The target is a bacterial aspartyl protease: MVILNRADQVLVERGYITEEQVRSLTLEDVLVDTGATTLCLPKEAIEQLGLKLLREVDVNTAMGVSTARIFQDAKISLLDREGTFECLELPGGKNALLGVIPLEALGIELDLQKQKLHVLPITSSDTYLTIL

The starting binder is an antibody Fv: VH: DVQLQESGPSLVKPSQTLSLTCSVTGDSITLGQWSWIRKFPGNRLEYMGYVYQGDKALYNPSLKSRISITRDTSKNQYYLDLNSVTTEDTATYYCANYSLDYWGQGTLVTVSA VL: DIVLTQSPATLSVTPGNSVSLSCRASQSVDFYLHWYQQKSHESPRLLIKYAKTLESGIPSRFRGRGRGTRFRLSINSVETEDFGMYFCQQDDGYLPTFGGGTKLEIK

The two are predicted to dock like this:
Amino acid sequence: MVILNRADQVLVERGYITEEQVRSLTLEDVLVDTGATTLCLPKEAIEQLGLKLLREVDVNTAMGVSTARIFQDAKISLLDREGTFECLELPGGKNALLGVIPLEALGIELDLQKQKLHVLPITSSDTYLTIL
Amino acid sequence: DVQLQESGPSLVKPSQTLSLTCSVTGDSITLGQWSWIRKFPGNRLEYMGYVYQGDKALYNPSLKSRISITRDTSKNQYYLDLNSVTTEDTATYYCANYSLDYWGQGTLVTVSA
Amino acid sequence: DIVLTQSPATLSVTPGNSVSLSCRASQSVDFYLHWYQQKSHESPRLLIKYAKTLESGIPSRFRGRGRGTRFRLSINSVETEDFGMYFCQQDDGYLPTFGGGTKLEIK
């Protein structure tokens, strides 16, 4: 899965930076979790991408209430599909989590029996649009 | 605990290159973005630029033709080179992480004939 | 460039009194505005992140507020250790920029 900072792409469009200066990351070990709602990224990935804080939220943990951070402008590319999402910071995690929202928005479904991802069919003349 | 420390000459002659080193401990500079900032006499702060992954850098446009920010990840150090300095480049120079919550002590560099 | 204008340039106060410092941005920076304290011969110290979030170890007499283009830093019951320079800084735009600073000095 390729992730880039969408806000950096806007800076390219405005002439402030070049395409090579867009911060990006390739993650090979992405966990698909239909029990999760959002895209979740390790703190290190968020720092490398330079994603901006969007908001903080309270979460219930085994150790009590804690604060989690949500970042914006993560543009992901997976299986020839792309979309821009907010993401939850994983404060101890090493892997990215791909939850329900990005899966549905990209038109990707999980085959649990084969543990594979399937892209929903579209024709070459059409642009795939997920309305969720 | 992240710590940053600037080092280099305290006096540079006009038209020469100002060269500084930032040594980082407690974190790796391989990830993230690593900054140089300067404070002029009269307390004006200027963000100079940063270096990041792939040895790429982004510079303040006012300095773009004169500035270079580079890194050596094996030494966990990053560097500032400012070419063709004048007395107006006299300032205290700081290294800092991108979010500007960890700063070095600062080093005063005087540009004087 | 996003210009940050701080006022007043100098603020004289008797310890124990409260003060309020202003920072105005030339365009909206949403909540991406931060406050720093710098004492003589020290590096800047982050006080307030994201307009109103107090950094760990910073006394609760410091308070930030604002969003968009107008921001304030308040210090309730100023202590002698609070004298020095105060800067606002934004990181919403292309590059971070700083305000011109407010000097807080003893009256």
């Amino acid at each position: 899965m390729v992730i880039l900072n969408r806000a950096d792409q806007v800076l390219v469009e405005r002439g402030y930076i070049t395409e090579e200066q867009v911060r990006s990351l390739t993650l090979e070990d992405v966990l698909v979790d239909t029990g999760a709602t959002t895209l979740c990224l390790p703190k290190e990935a968020i720092e490398q991408l330079g994603l901006k804080l969007l908001r903080e939220v309270d979460v219930n943990t085994a150790m009590g209430v804690s604060t989690a951070r949500i970042f914006q402008d993560a543009k992901i590319s997976l299986l020839d599909r792309e979309g821009t999402f907010e993401c939850l910071e994983l404060p101890g995690g090493k892997n990215a989590l791909l939850g329900v929202i990005p899966l549905e928005a990209l038109g990707i479904e999980l085959d649990l029996q084969k543990q594979k991802l399937h892209v929903l069919p579209i024709t070459s003349s059409d642009t795939y649009l997920t309305i969720l | 605990d992240v710590q940053l420390q600037e080092s280099g000459p305290s006096l540079v002659k006009p038209s020469q290159t100002l060269s500084l080193t930032c040594s980082v401990t407690g974190d790796s500079i391989t990830l993230g973005q690593w900054s140089w900032i300067r404070k002029f006499p009269g307390n004006r702060l200027e963000y100079m630029g940063y270096v990041y992954q792939g040895d790429k850098a982004l510079y303040n446009p006012s300095l773009k033709s004169r500035i270079s920010i580079t890194r050596d990840t094996s030494k966990n150090q990053y560097y500032l080179d400012l070419n063709s300095v004048t007395t107006e480049d006299t300032a205290t120079y700081y290294c800092a992480n991108y979010s500007l919550d960890y700063w070095g002590q600062g080093t005063l560099v005087t540009v004087s004939a | 460039d996003i210009v940050l204008t701080q006022s007043p340039a100098t603020l004289s106060v008797t310890p124990g009194n409260s003060v309020s410092l202003s920072c105005r941005a030339s365009q909206s920076v949403d909540f991406y505005l931060h406050w720093y304290q710098q004492k003589s011969h020290e590096s800047p110290r982050l006080l307030i992140k994201y307009a109103k979030t107090l950094e760990s170890g910073i006394p609760s007499r410091f308070r930030g507020r604002g969003r968009g283009t107008r921001f304030r830093l308040s210090i309730n019951s100023v202590e002698t250790e609070d004298f020095g320079m105060y800067f606002c800084q934004q990181d919403d735009g292309y590059l971070p920029t700083f305000g011109g600073g407010t000097k807080l000095e003893i009256k």

The site combines helix and loop surfaces of the target, where hydrophobic Leu11, Tyr16 and Ile17 accompany polar Gln21, Arg23, Gln48 and Lys52. Antibody residues are marked HC (heavy chain) or LC (light chain), and unmarked residues belong to the target. Numbering runs sequentially along each chain rather than following an antibody scheme. All structures and changes in binding are computed, and none has been checked by experiment.

## Candidate 1: LC position 91

The edit puts phenylalanine in place of LC Asp91, a CDR-L3 residue that only grazes Lys52. Once it is introduced, the antibody is predicted to become a much weaker binder. No reliable bound structure emerges. So faint a contact hardly explains the loss, though a bulky ring replacing a small acid may disturb the loop. The starting design stays.

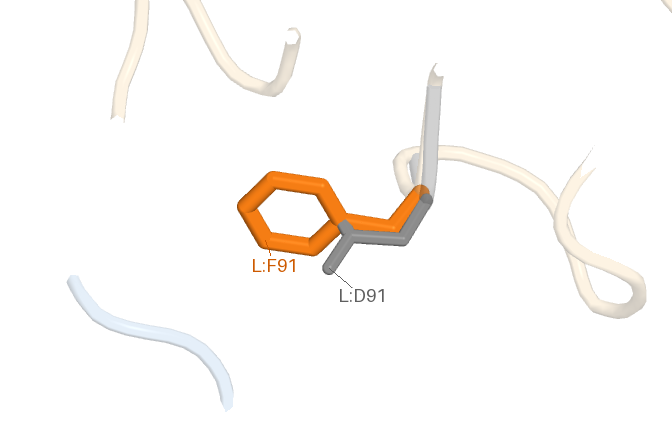
Phenylalanine in place of LC Asp91, overlaid on the earlier pose, with the old side chain gray and the new one orange; target residues, blue in these close-ups, are too distant to appear here. Here and below, any dashes link polar atoms that lie close in one sampled model; a bond that most other predictions lack is treated as absent in the text.

## Candidate 2: LC position 94

This candidate has arginine in place of LC Tyr94, which rests against Leu11, Tyr16 and Ile17 and hydrogen-bonds to the backbone of Tyr16. Compared with the best design so far, it is predicted to reduce affinity. Its placement on the target is uncertain, but a charged, flexible chain is probably a poor substitute for an aromatic ring on this hydrophobic patch. The tyrosine stays.

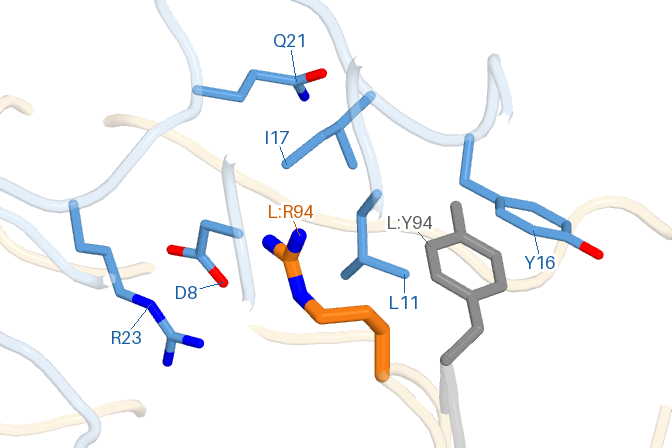
Arginine in place of LC Tyr94, overlaid on the earlier pose near Leu11, Tyr16, Ile17 and Arg23.

## Candidate 3: HC position 58 and LC position 50

Two edits come together: tryptophan in place of HC Leu58, which lies against Ile17, and glutamate in place of LC Tyr50, which lies against Leu53. In this variant, the modelled association is far weaker than in the best design so far. No dependable pose is found. Tryptophan could crowd one hydrophobic contact and glutamate could bring charge to the other, but their effects cannot be separated. Neither is kept.

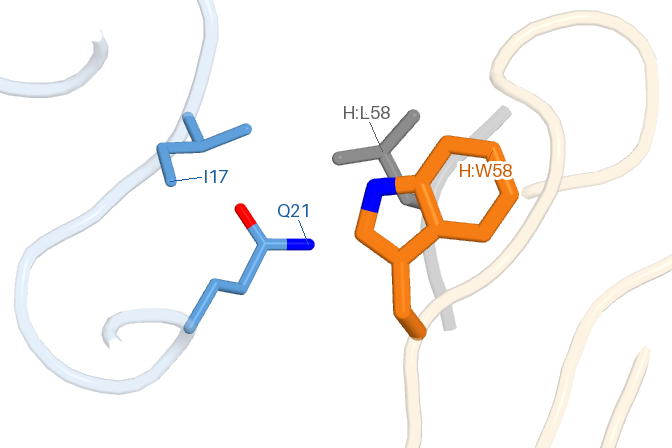
Tryptophan in place of HC Leu58, with Ile17 and Gln21.

## Candidate 4: HC positions 33 and 54

Here the edits are threonine in place of HC Gln33 and glutamate in place of HC Gly54. The glutamine hydrogen-bonds to the backbone of Glu47 and Gln48, while the glycine has no lasting contact. With both introduced, the antibody is expected to bind far more weakly. The complex cannot be modelled with confidence. Threonine may be too short to reach that backbone, or CDR-H2 may need its flexible glycine. Both edits are dropped.

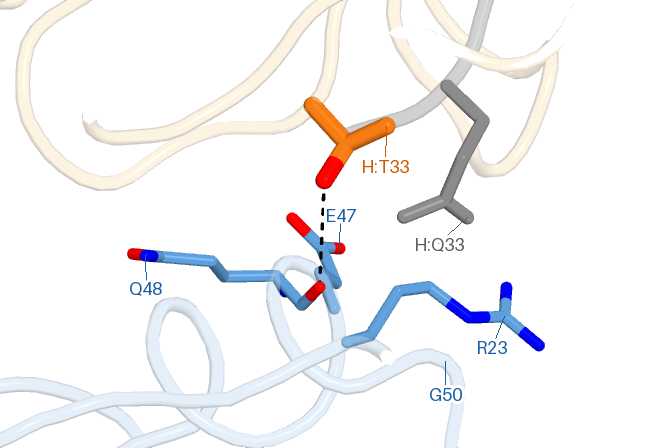
Threonine in place of HC Gln33, with Arg23, Glu47, Gln48 and Gly50.

## Candidate 5: HC position 31

The edit is glutamine in place of HC Leu31, which leans on Glu44 from CDR-H1. Relative to the best design so far, it is predicted to reduce affinity sharply. The binding pose becomes uncertain. Even a charged target residue offers a nonpolar stalk, which leucine may cover better than a polar amide does. The leucine remains.

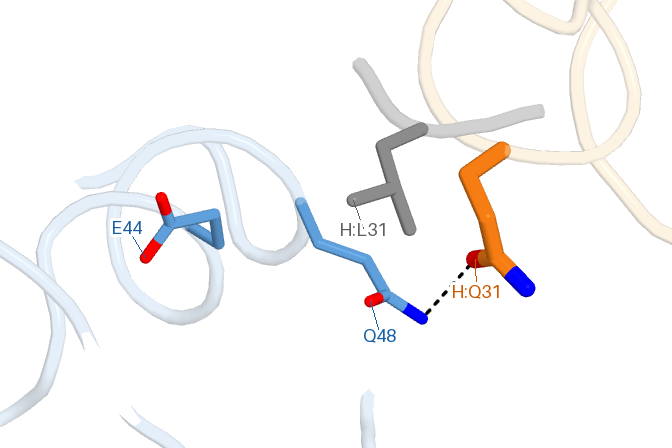
Glutamine in place of HC Leu31, with Glu44 and Gln48.

## Candidate 6: LC position 93

This candidate carries aspartate in place of LC Gly93, a CDR-L3 residue with no consistent target contact. Its computed association with the target is stronger than that of the best design so far. The aspartate forms a salt bridge with Arg14. The gain likely comes from pairing opposite charges without giving up an existing side-chain contact. The edit is carried forward.

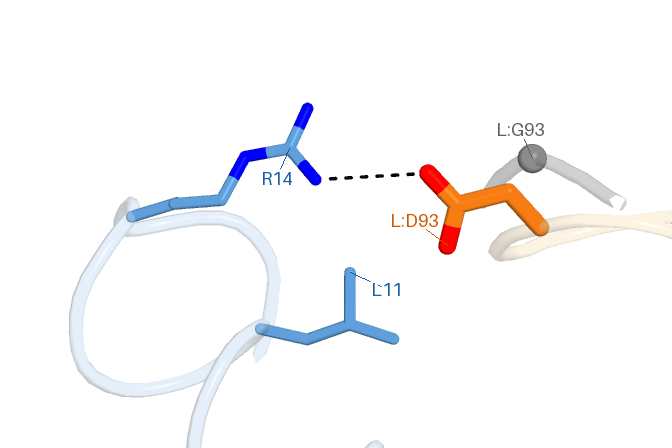
Aspartate in place of LC Gly93, with Leu11 and Arg14.

## Candidate 7: HC position 58 and LC position 92

The edits are glycine in place of HC Leu58, the partner of Ile17, and histidine in place of LC Asp92, which holds Lys52 through a salt bridge and a hydrogen bond from its own backbone. Once they are introduced, the antibody is predicted to become a much weaker binder. No trustworthy pose results. Glycine removes a hydrophobic side chain and histidine removes a negative charge, so either could contribute. Neither is retained.

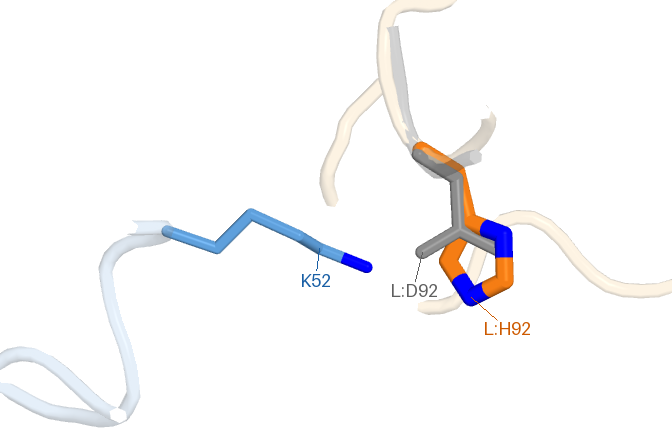
Histidine in place of LC Asp92, overlaid on the earlier pose beside Lys52.

## Candidate 8: HC positions 33 and 50

This candidate has glutamate in place of both HC Gln33 and HC Tyr50. The glutamine now lies against Arg23 as well as bonding to the backbone of Glu47 and Gln48, and the tyrosine just brushes Arg23. Compared with the best design so far, the pair is predicted to reduce affinity greatly. The bound arrangement is unresolved. Acids might seem suited to Arg23, but glutamate cannot donate hydrogen bonds to backbone carbonyls as glutamine can, and removing the ring may loosen the antibody's own packing. Both edits are discarded.

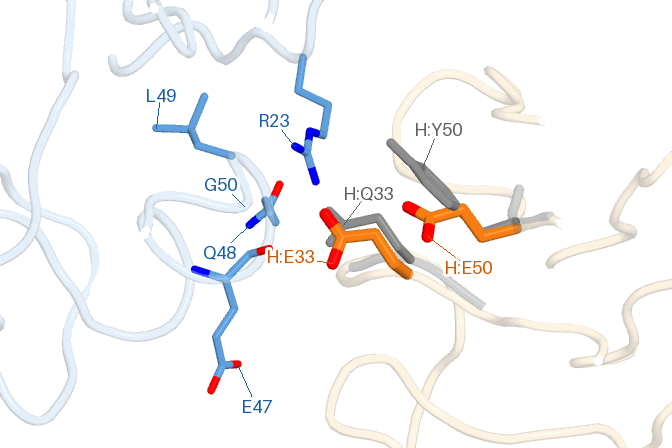
Glutamate in place of HC Gln33 and HC Tyr50, overlaid on the earlier pose near Arg23, Glu47 and Gln48.

## Candidate 9: LC position 92

The single edit is glutamate in place of LC Asp92, the salt-bridge partner of Lys52. In this variant, modelled binding is far weaker than in the best design so far. No convincing pose is obtained. Since the charge is unchanged, the extra methylene may misplace the carboxylate or strain the loop. The aspartate stays.

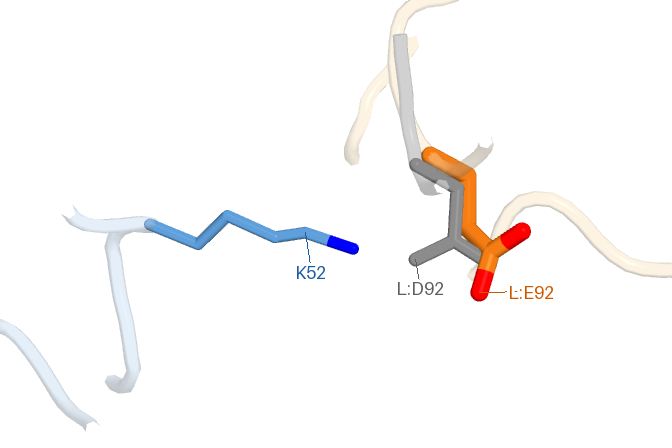
Glutamate in place of LC Asp92, with Lys52.

## Candidate 10: HC position 99

The edit puts arginine in place of HC Ser99, a CDR-H3 residue with no stable hold on the target. Once it is introduced, the antibody is predicted to become a tighter binder. The arginine lightly touches Ile46, Glu47, Leu51 and Phe71. Its reach, and perhaps its charge near Glu47, may help, although such faint contacts explain the gain only in part. It joins LC Asp93 in the best design so far.

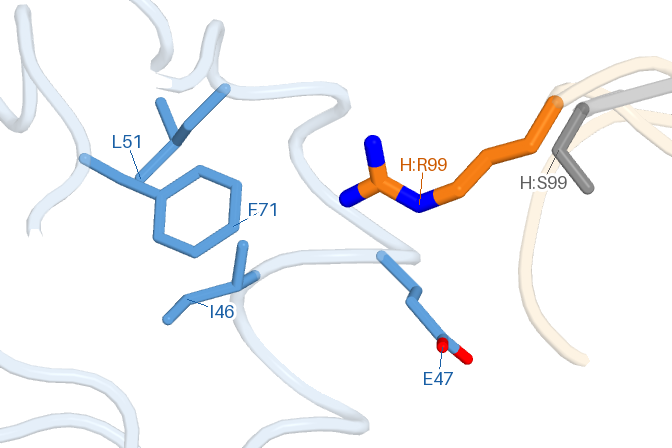
Arginine in place of HC Ser99, with Ile46, Glu47, Leu51 and Phe71.

## Candidate 11: HC position 57

Here threonine stands in place of HC Ala57, whose backbone hydrogen-bonds to Gln21. Compared with the best design so far, the edit is predicted to reduce affinity. That backbone bond survives, but other contacts shift. HC Gln33 and HC Gln53 lose their hydrogen bonds with Gln48, while HC Tyr52 gains packing and a hydrogen bond there. HC Lys56 trades the backbone of Glu20 for that of Val22. The branched side chain may nudge CDR-H2 into a less favorable fit. The alanine is kept.

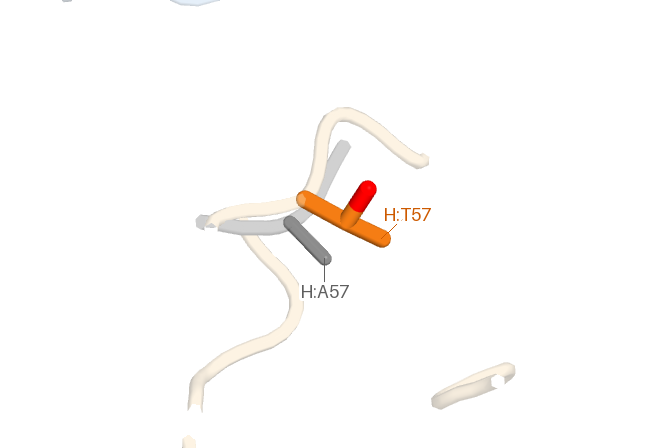
Threonine in place of HC Ala57, with no target residue near enough to be drawn.

## Candidate 12: LC position 92

This candidate has isoleucine in place of LC Asp92, which meets Lys52 with both side chain and backbone. Its computed binding is weaker than that of the best design so far. The backbone hydrogen bond persists, but the salt bridge disappears, and HC Lys56 no longer rests against Glu20. Because glutamate also loses ground here, the position probably needs aspartate's short reach together with its charge. The edit is set aside.

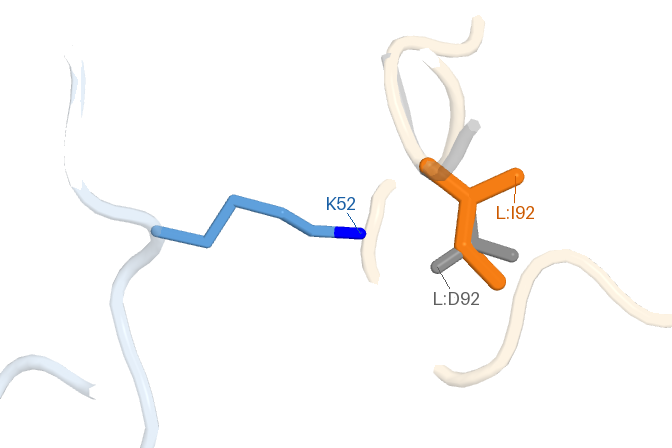
Isoleucine in place of LC Asp92, with Lys52.

## Candidate 13: HC positions 31 and 33

The edits are glutamine in place of HC Leu31, which now only skims Gln48, and tryptophan in place of HC Gln33, which lies against Arg23 and bonds to the backbone of Gln48. With both introduced, the antibody is expected to bind much more weakly. Its pose is unreliable. The glutamine edit is already costly alone in candidate 5, so tryptophan's share is unknown, though its bulk could crowd this polar spot. Neither goes forward.

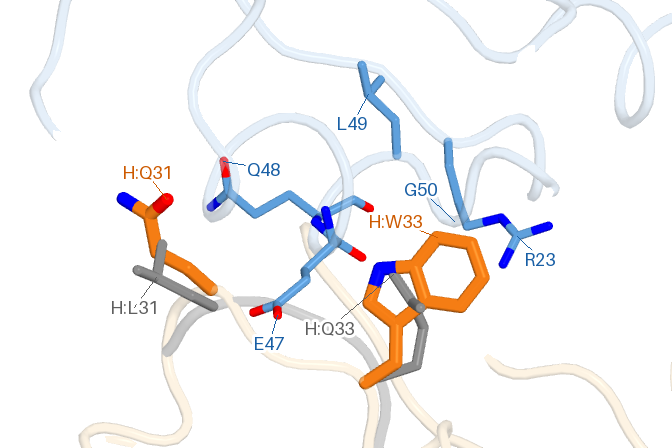
Glutamine in place of HC Leu31 and tryptophan in place of HC Gln33, overlaid on the earlier pose near Arg23, Glu47 and Gln48.

## Candidate 14: HC position 52 and LC position 92

This candidate combines proline in place of HC Tyr52, which rests on Arg23, with threonine in place of LC Asp92, the partner of Lys52. Against the best design so far, it is predicted to reduce affinity steeply. No credible complex emerges. Proline removes the ring and may distort CDR-H2, while threonine cannot form the salt bridge, so the cause could be either or both. The earlier residues stay.

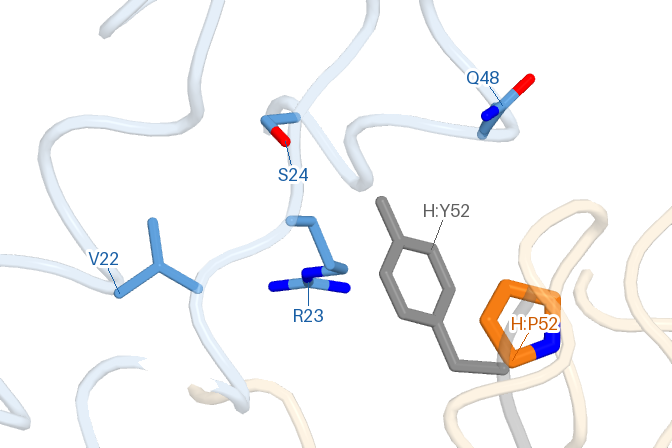
Proline in place of HC Tyr52, with Val22, Arg23, Ser24 and Gln48.

## Candidate 15: HC positions 55 and 58

The edits are asparagine in place of HC Asp55, which has no persistent target contact, and valine in place of HC Leu58, which lies against Ile17. In this variant, the modelled association is stronger than in the best design so far. Valine nestles against both Ile17 and Gln21, asparagine still makes no regular contact, and HC Lys56 loses its packing against Glu20. A compact hydrophobic side chain may fit better, or shedding a negative charge may help, but neither edit is tested alone. Both are kept.

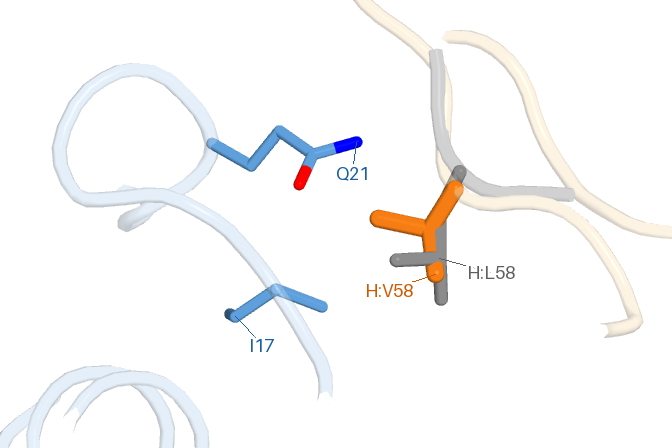
Valine in place of HC Leu58, with Ile17 and Gln21.

## What the predictions favor

Candidate 15 is the best design overall, carrying LC Asp93, HC Asn55, HC Val58 and HC Arg99: VH: DVQLQESGPSLVKPSQTLSLTCSVTGDSITLGQWSWIRKFPGNRLEYMGYVYQGNKAVYNPSLKSRISITRDTSKNQYYLDLNSVTTEDTATYYCANYRLDYWGQGTLVTVSA VL: DIVLTQSPATLSVTPGNSVSLSCRASQSVDFYLHWYQQKSHESPRLLIKYAKTLESGIPSRFRGRGRGTRFRLSINSVETEDFGMYFCQQDDDYLPTFGGGTKLEIK

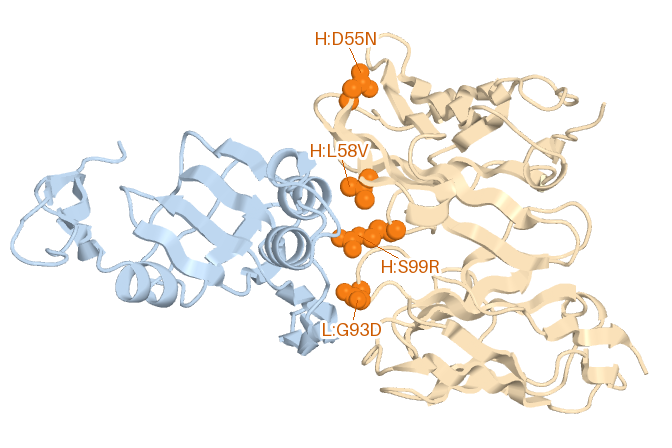
The final complex, with the target pale blue, the binder pale orange and the side chains that differ from the start shown as orange spheres.

This design is predicted to bind far better than the starting one, although its modelled interface is only moderately certain.

On the light chain, the predictions favor short acids facing the target's basic residues, with LC Asp92 at Lys52 and LC Asp93 at Arg14. They also favor an aromatic ring at LC Tyr94, against Leu11 and Tyr16. LC Tyr32 and LC Tyr50 add contacts around Lys52, Leu53 and Gln72, though neither is tested alone.

On the heavy chain, the models favor nonpolar HC Leu31 against Glu44, small HC Ala57 with its backbone bonded to Gln21, and long HC Arg99, which in the final design hydrogen-bonds to the backbone of Leu51. Compact, hydrophobic HC Val58 covers Ile17, with its benefit seen only alongside HC Asn55. HC Gln33, HC Tyr52, HC Gln53 and HC Tyr98 form a hydrogen-bond network across Gln21, Arg23, Glu47 and Gln48.

The predictions argue against putting polar or charged groups on established nonpolar contacts, adding bulk at LC position 91 or HC position 57, and replacing LC Asp92, even with glutamate. Their clearest single-edit gains come from giving small residues with no steady contact a side chain that reaches the target.